Biochemist: The target is a DUF2780 domain-containing protein from Campylobacterales.

Target sequence: MRSLTLAALLLLSSNAGAFDFGSMMQNVAPVANAVAPVADEKLLSNPLIKNLTTTLGVTPTQAIGGTAAILNDTKAKMSPADFMALTKQVPQAGTLLAAAPAGMLKLGGVGSQFSFLGMDPSMVTKFSPLVLEYLQSGATPGMDKILSAAFAQ

Starting binder sequence: SKRERRKLIRLIRELIRIIKEKGLADEEHKEFIEYVEEYLEFVEKVGVGNIRKVLYNLAFIAQYLMRYIKKALAQ

Co-folded model of the target and the binder:
């Protein structure tokens, strides 16, 4: 006897007669697309976000989320004091990290976090040099070397 | 809207239930799933001032969980 679940009820109400993740995805995607860009309007003018969207062809939400993923990884690769200094030298780094979608940073790797955003994990290598350049452009020479070491790991 | 929020919360809870019943959660997803369960309880019980941000977060979570289950069941 199959147990009745909300997911099974939702799929049965689509008149498919069988479970179909593709159809269920179509029902959710319009909600996500309708709300995503508006949530982060103040970050849309950030030069890194514009560079990522223009250069890599990602959406603004993917640019913001992917940057947050890389910043979180960078934070883990430097001391708390060095990361605090970075956010003072580049104030929007803290803002971009805080813009991570809820739950994304709980996934156990930057590749999985990019997948959460709908990006192929290989996009990490394309994001990383642009994020590094942005951070270094605002950083002191001492922080520049710390950033280079963190991104080399 | 609040109706869309309720629909997404119900869907996410069922997707998590499927993951747990079928043993699909690996070690890397355990912390994520616990966070999502707490997040759903929070946004359901506490009035939300930014419904657009909540819908944004719920939609990402739902889409990811559906892709994850599809991939895991195809294995």
């Amino acid at each position: 006897m199959r147990s009745l679940t909300l997911a099974a009820l939702l799929l049965l109400s689509s008149n498919a007669g069988a479970f179909d993740f593709g159809s269920m995805m179509q029902n959710v995607a319009p909600v996500a697309n309708a709300v995503a860009p508006v949530a982060d309007e103040k970050l849309l003018s950030n030069p890194l976000i514009k560079n990522l969207t223009t250069t890599l062809g990602v959406t603004p939400t993917q640019a913001i989320g992917g940057t947050a993923a890389i910043l979180n990884d960078t934070k883990a690769k430097m001391s708390p004091a060095d990361f605090m200094a970075l956010t003072k030298q580049v104030p929007q780094a803290g803002t971009l990290l805080a813009a991570a979608p809820a739950g994304m940073l709980k996934l156990g790797g930057v590749g999985s976090q990019f997948s959460f955003l709908g990006m192929d994990p290989s996009m990490v290598t394309k994001f990383s040099p642009l994020v590094l350049e942005y951070l270094q452009s605002g950083a002191t020479p001492g922080m520049d070397k710390i950033l280079s070491a963190a991104f080399a790991q | 809207s609040k109706r869309e929020r309720r629909k997404l919360i119900r869907l996410i809870r069922e997707l998590i239930r499927i993951i747990k019943e079928k043993g699909l959660a690996d070690e890397e997803h355990k912390e994520f799933i616990e966070y999502v369960e707490e997040y759903l309880e929070f946004v359901e019980k506490v009035g939300v001032g930014n419904i657009r941000k909540v819908l944004y977060n719920l939609a990402f979570i739902a889409q990811y969980l559906m892709r994850y289950i599809k991939k895991a069941l195809a294995q």

Structural biologist: All structures and effects on binding here are computed, not measured.

Biochemist: Explain what A to Y at position 62 and Y to M at position 64 do to the binder.

Structural biologist: They are predicted to impair binding severely. In the binder's third helix, A62 only grazes target V28, while Y64 rests against target L107 and F116. The variant has no reliable placement on the target. Crowding at 62 or loss of the ring at 64 could be responsible. The starting sequence remains the working design.

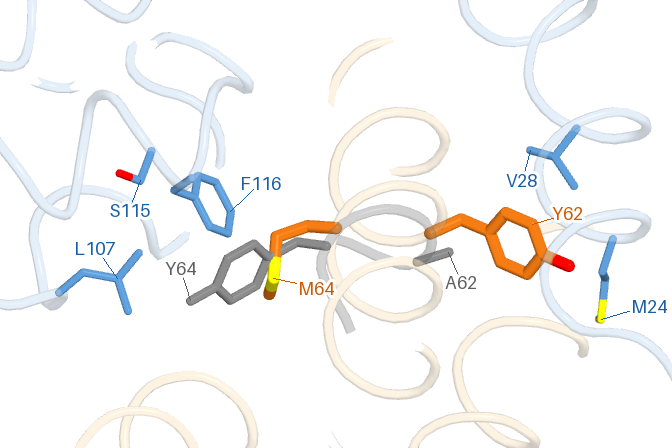
Binder replacements A to Y at position 62 and Y to M at position 64 near target V28, L107 and F116, with old side chains gray, new ones orange and target residues blue. In every panel, a dashed line is a polar contact in that particular model; the discussion ignores those that don't recur across predictions.

Biochemist: Tell me whether I to Y at position 18 with M to I at position 66 loses or gains affinity.

Structural biologist: Neither, by prediction. Binder Y18 reaches target F19, where isoleucine had no lasting contact. Binder I66 keeps target F21, M24 and M25 but gives up V28, which binder A62 picks up. The hydrophobic patch seems similarly covered, and neither replacement is kept.

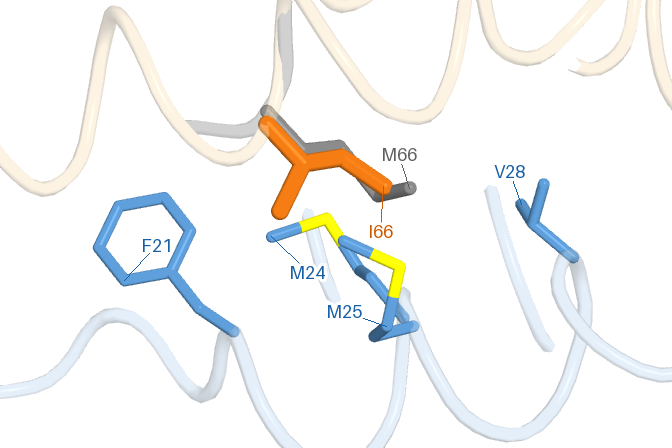
M to I at binder position 66, with target F21, M24, M25 and V28.

Biochemist: True or false: K to R at position 53 with N to D at position 57 makes a weaker binder.

Structural biologist: False, it is predicted to become stronger. Binder K53 had no consistent partner, whereas R53 hydrogen-bonds to the backbone of target A98 and A100; arginine's guanidinium is well suited to bridging carbonyls. Binder D57 keeps asparagine's packing and backbone bond at target A102. The binder also resettles: its E28 engages target L107 and G108, its Y56 bonds to the target A99 backbone, and its E31 loses a salt bridge with target K106. Credit cannot be divided between the replacements, and both enter the working design.

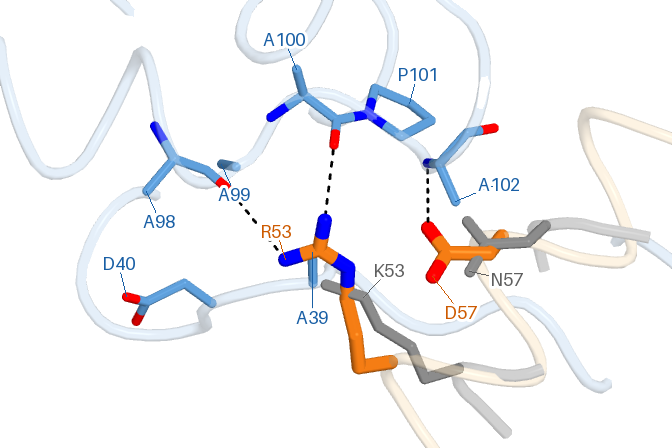
K to R at binder position 53 and N to D at position 57, with target A98, A100 and A102.

Biochemist: Is E to D at position 28 with I to M at position 61 an upgrade?

Structural biologist: No, a predicted downgrade, so it is dropped. Binder E28 touches target L107 and hydrogen-bonds to target S112 and the G108 backbone. The shorter aspartate stays with G108 alone. Binder residue 61 meanwhile trades target F116 for A102. Lost reach, lost hydrophobic packing or both may explain the decline.

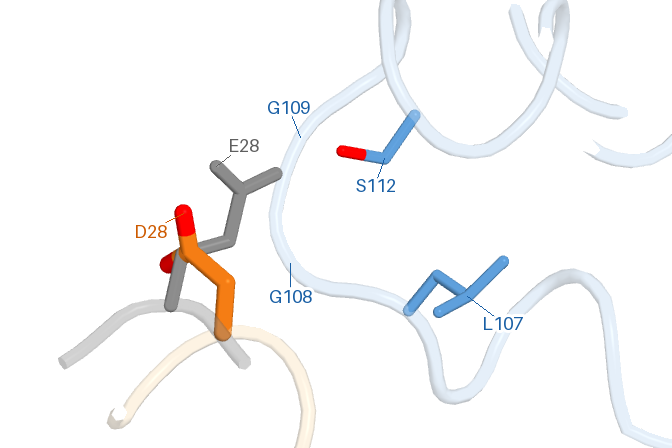
E to D at binder position 28, with target L107, G108 and S112.

Biochemist: With F to H at position 32 and N to V at position 50, does the variant bind less well than the working design?

Structural biologist: Yes, far less well in the prediction. Binder F32 lies against target G103, L107 and F116, while binder N50, in a loop, has no regular partner. No dependable complex emerges for the variant. I suspect the smaller, polar histidine suits that greasy surface poorly, though the loop replacement could contribute.

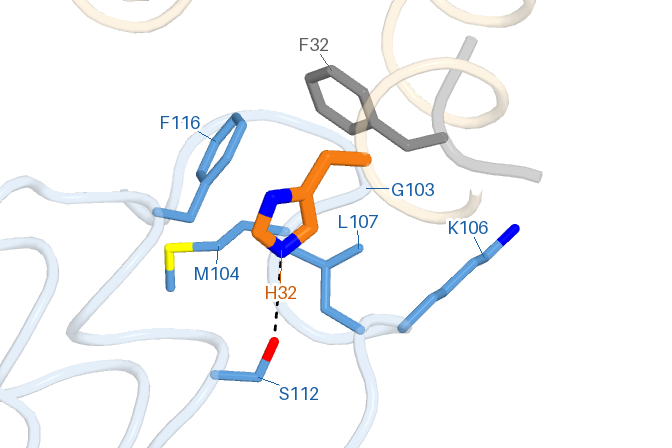
F to H at binder position 32, with target G103, L107 and F116.

Biochemist: Explain what K to V at position 45 and R to A at position 52 do to binding.

Structural biologist: They are expected to impair it. Binder position 45 stays off the target, and binder A52 gains a contact with target P37 that arginine lacked. Elsewhere, binder E28 leaves target L107 and binder Y56 loses its bond to target A99. The cost may be indirect, since the local contacts don't explain it.

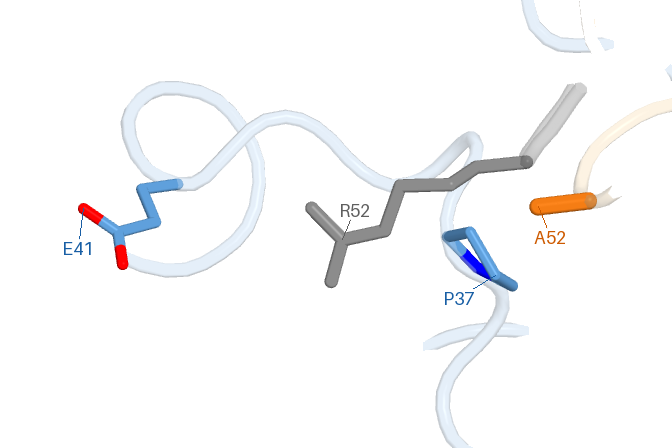
R to A at binder position 52, with target P37 and E41.

Biochemist: Does K to R at position 22 with Y to F at position 64 lose or gain affinity?

Structural biologist: It loses a great deal of predicted affinity. Neither residue at binder position 22 engages the target. Binder Y64 spans target L107, S115 and F116, but phenylalanine retains only F116, and binder H29 also parts from L107. This suggests that tyrosine's hydroxyl helps seat the ring, although the round doesn't isolate it.

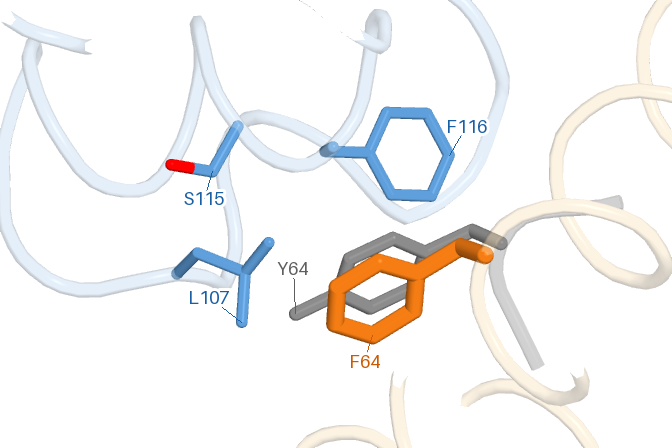
Y to F at binder position 64, with target L107, S115 and F116.

Biochemist: True or false: E to Y at position 14 with D to I at position 57 weakens the binder.

Structural biologist: True, modelled binding becomes much weaker. Binder position 14 goes from no stable contact to merely brushing target F19. Binder I57 still touches target A102, but its hydrocarbon side chain cannot make aspartate's hydrogen bond. The binder moves, and its Y39 comes off A102. That stretch of target backbone probably prefers a polar partner.

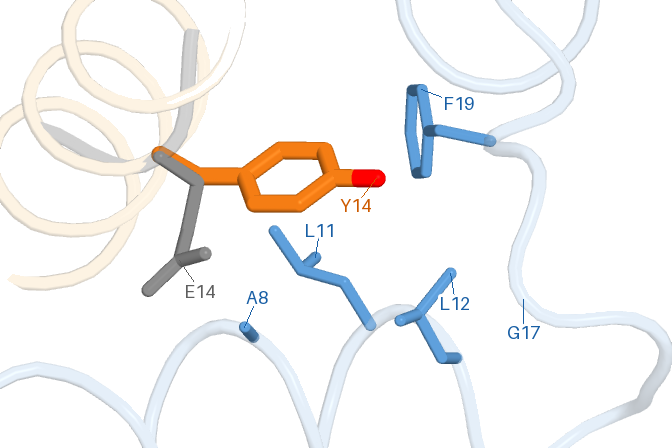
E to Y at binder position 14 near target L12 and F19, with the old binder laid onto the new pose.

Biochemist: Is R to V at position 53 with Y to I at position 56 an upgrade?

Structural biologist: No, it computes as a downgrade. Binder V53 touches target V38 instead of bonding to the backbone of A98 and A100. Binder Y56 sat against target T61 and P101 and bonded to A99, whereas I56 only skims the target helix around A36. These short, branched side chains apparently cannot replace the reach and polar tips of the originals.

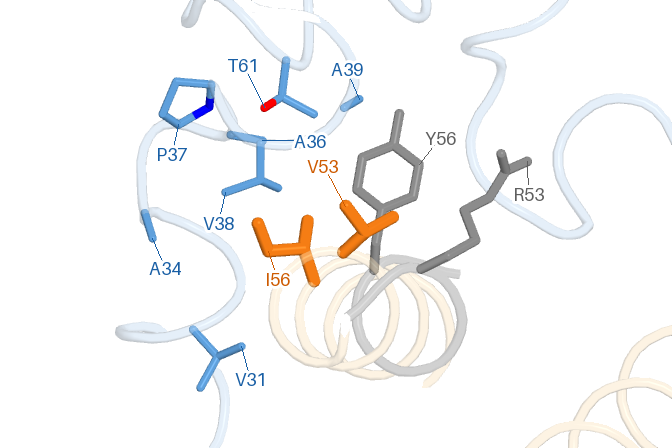
R to V at binder position 53 and Y to I at position 56, with target A36, V38 and T61.

Biochemist: Does the variant with R to V at position 52 and R to Y at position 67 bind less well?

Structural biologist: Yes, it is predicted to. Binder V52 finds target V35, but Y67 simply leans on target S115, where R67 hydrogen-bonded to the backbone of S115 and F116. Bonds to target A98 and A99 also vanish as the binder shifts. The added packing seems not to repay those losses.

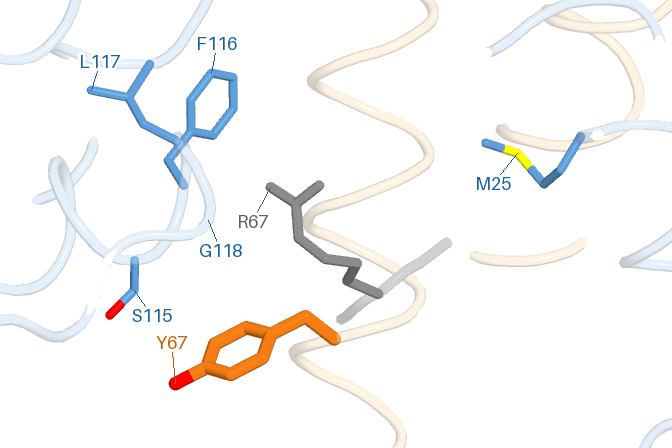
R to Y at binder position 67, with target S115 and F116.

Biochemist: Explain the effect of Y to W at position 64 with R to T at position 67.

Structural biologist: The pair sharply impairs predicted binding. Binder W64 keeps tyrosine's target partners, L107, S115 and F116, but T67 loses arginine's backbone bonds and gains nothing. In the altered pose, binder E28 and H29 both leave target L107. Threonine is probably too short, and the bulkier tryptophan may also displace its neighbours.

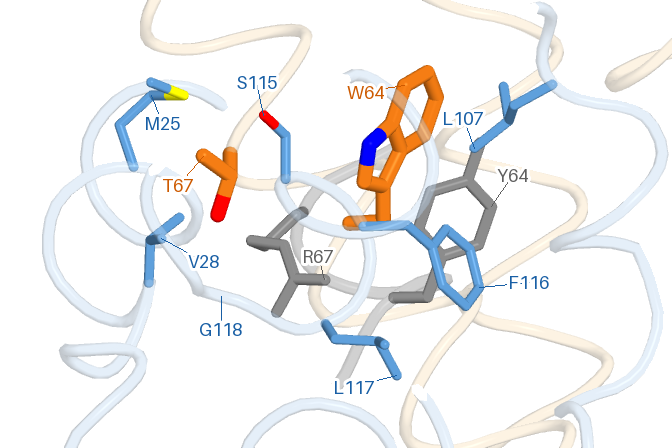
Y to W at binder position 64 and R to T at position 67, with target L107, S115 and F116.

Biochemist: Tell me whether R to Q at position 10 with E to V at position 14 loses or gains affinity.

Structural biologist: Neither gain nor loss is predicted. In the working design, neither of these first-helix residues holds onto the target. Binder Q10 stays free, and V14 meets target L12. An extra hydrophobic contact need not bring a benefit, and the pair is left out.

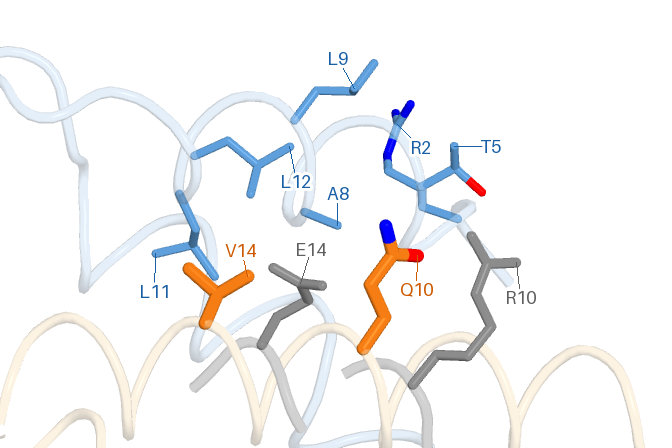
R to Q at binder position 10 and E to V at position 14, with target L9 and L12.

Biochemist: True or false: Y to Q at position 39 with R to L at position 53 makes a weaker binder.

Structural biologist: True, and much weaker by prediction. Binder Q39 gives up tyrosine's contact with target A102, and L53 cannot supply arginine's bonds to target A98 and A100. The binder repositions, bringing its L8 and L11 against target V31 and V28, but that apparently fails to offset a looser hold on the target loop.

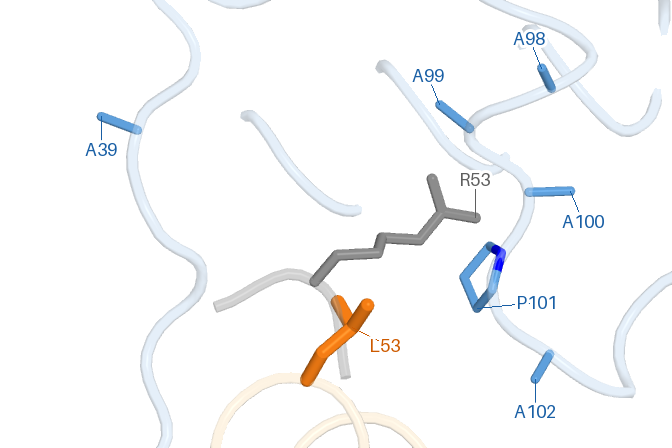
R to L at binder position 53, with target A98, A100 and A102.

Biochemist: Is E to L at position 4 with F to M at position 60 an upgrade?

Structural biologist: Yes, a predicted upgrade. Binder E4 had no settled contact, while L4 meets target V31, a good hydrophobic match. Binder M60 keeps phenylalanine's target partners, T61, P101, F116 and L117, and its flexible chain may fit among them more easily. The pose adjusts, costing binder Y56 its bond to target A99. Either replacement could drive the gain, and both join the working design.

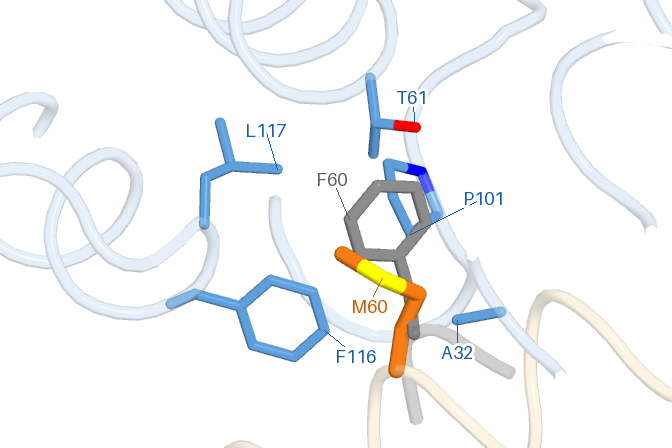
F to M at binder position 60, with target T61, P101, F116 and L117.

Biochemist: Does Y to E at position 35 with M to I at position 66 bind less well than this new working design?

Structural biologist: No, about as well in the model. Binder E35 keeps target K106 but loses tyrosine's contacts with A102 and G103. Binder I66 exchanges target V28 for F21, and binder R52 and K70 gain packing elsewhere. Losses and gains may cancel, and the working design stands.

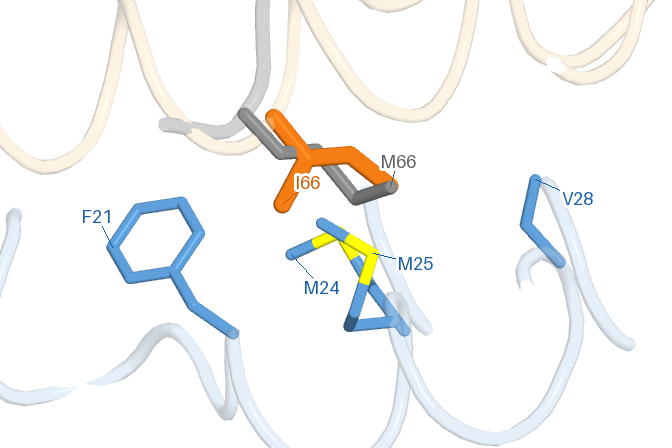
M to I at binder position 66, beside target F21, M24, M25 and V28.

Biochemist: Explain what H to M at position 29 and D to E at position 57 do.

Structural biologist: They impair computed binding. Binder M29 loses histidine's contact with target L107. Binder E57 preserves the bond to target A102 and also touches P101, but binder Y56 comes away from P101, and binder M60 from target T61. The longer glutamate may nudge the helix out of place, though the loss at 29 could matter as much.

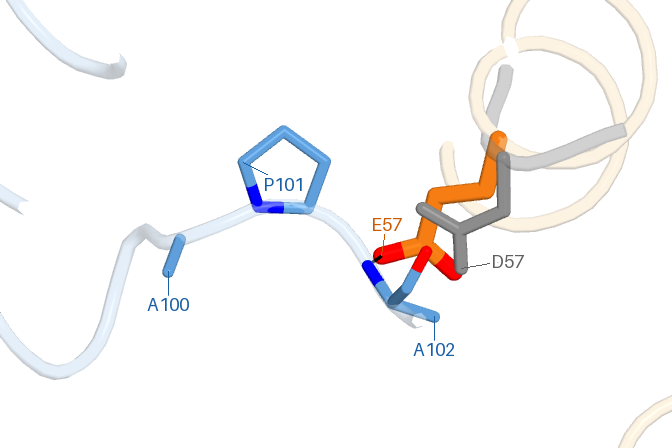
D to E at binder position 57, with target A100, P101 and A102.

Biochemist: Does K to E at position 22 with D to I at position 57 lose or gain affinity?

Structural biologist: Predicted affinity falls steeply. Binder K22 had no regular target partner, while D57 bonded to target A102. The variant's placement is too uncertain to read new contacts. Isoleucine at 57 also featured in an earlier large loss, which points toward that replacement without proving it.

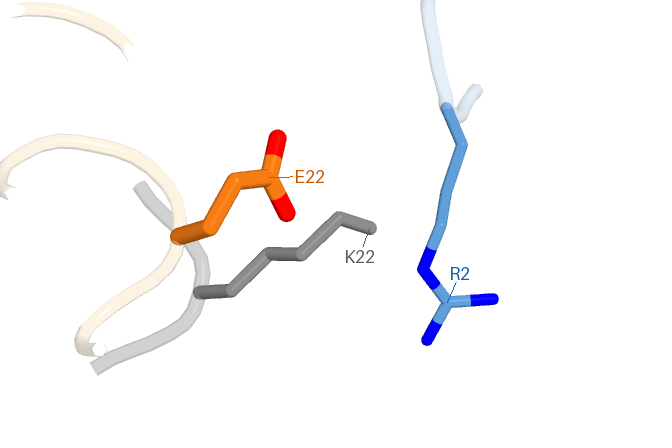
K to E at binder position 22 with target R2, the variant laid onto the earlier design's pose.

Biochemist: True or false: K to R at position 7 with M to I at position 66 weakens the binder.

Structural biologist: False; its predicted binding barely shifts. Binder position 7 stays unengaged, and I66 again swaps target V28 for F21. Binder E31 regains its salt bridge with target K106, while binder E28 loses target L107 and its bond to G108. This looks like an even trade, and neither replacement is kept.

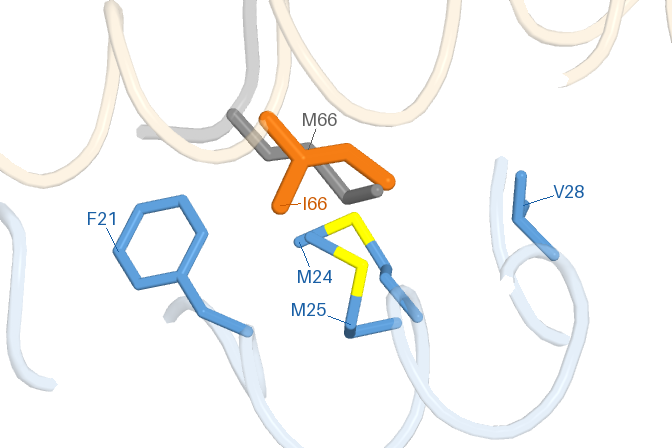
M to I at binder position 66, among target F21, M24, M25 and V28.

Biochemist: Which design is best overall?

Structural biologist: The one carrying E to L at position 4, K to R at position 53, N to D at position 57 and F to M at position 60. It is predicted to bind far better than the start, with a confidently modelled interface.

Final binder sequence: SKRLRRKLIRLIRELIRIIKEKGLADEEHKEFIEYVEEYLEFVEKVGVGNIRRVLYDLAMIAQYLMRYIKKALAQ

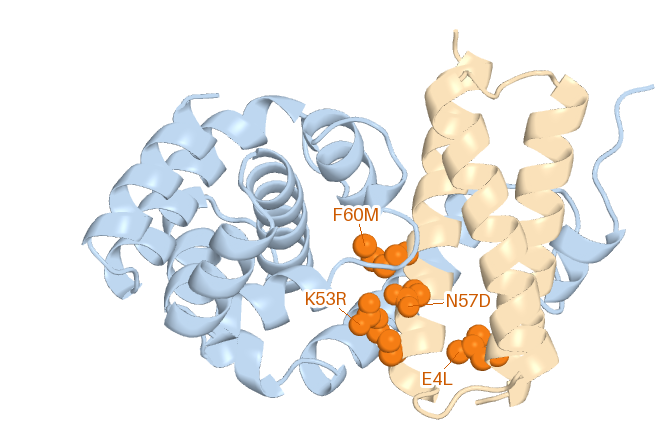
The whole final complex, with the target pale blue, the binder pale orange and side chains that differ from the start as orange spheres.

Biochemist: What does this target want from a binder?

Structural biologist: The predictions favor hydrophobic packing bordered by hydrogen bonds to the target's backbone, though paired replacements make each position's role an inference. The binder's third helix carries most of the interface. It does best with arginine at 53 for target A98 and A100, a short polar aspartate at 57 for target A102, and arginine at 67 for target S115 and F116. Between them, binder Y56, M60 and Y64 cover the surface around target P101, L107 and F116.

On the binder's second helix, the predictions favor the reach of E28 and the rings of H29 and F32 around target L107, with binder Y39 against target A102. Binder L4 adds hydrophobic contact with target V31, and binder position 66 accepts methionine or isoleucine against target M24 and M25.

They argue against aliphatic residues at binder positions 53 and 57, and against giving up R67, F32 or Y64, even for another aromatic. Above all, they disfavor trading the arginines' and aspartate's bonds to the target backbone for scattered hydrophobic contacts.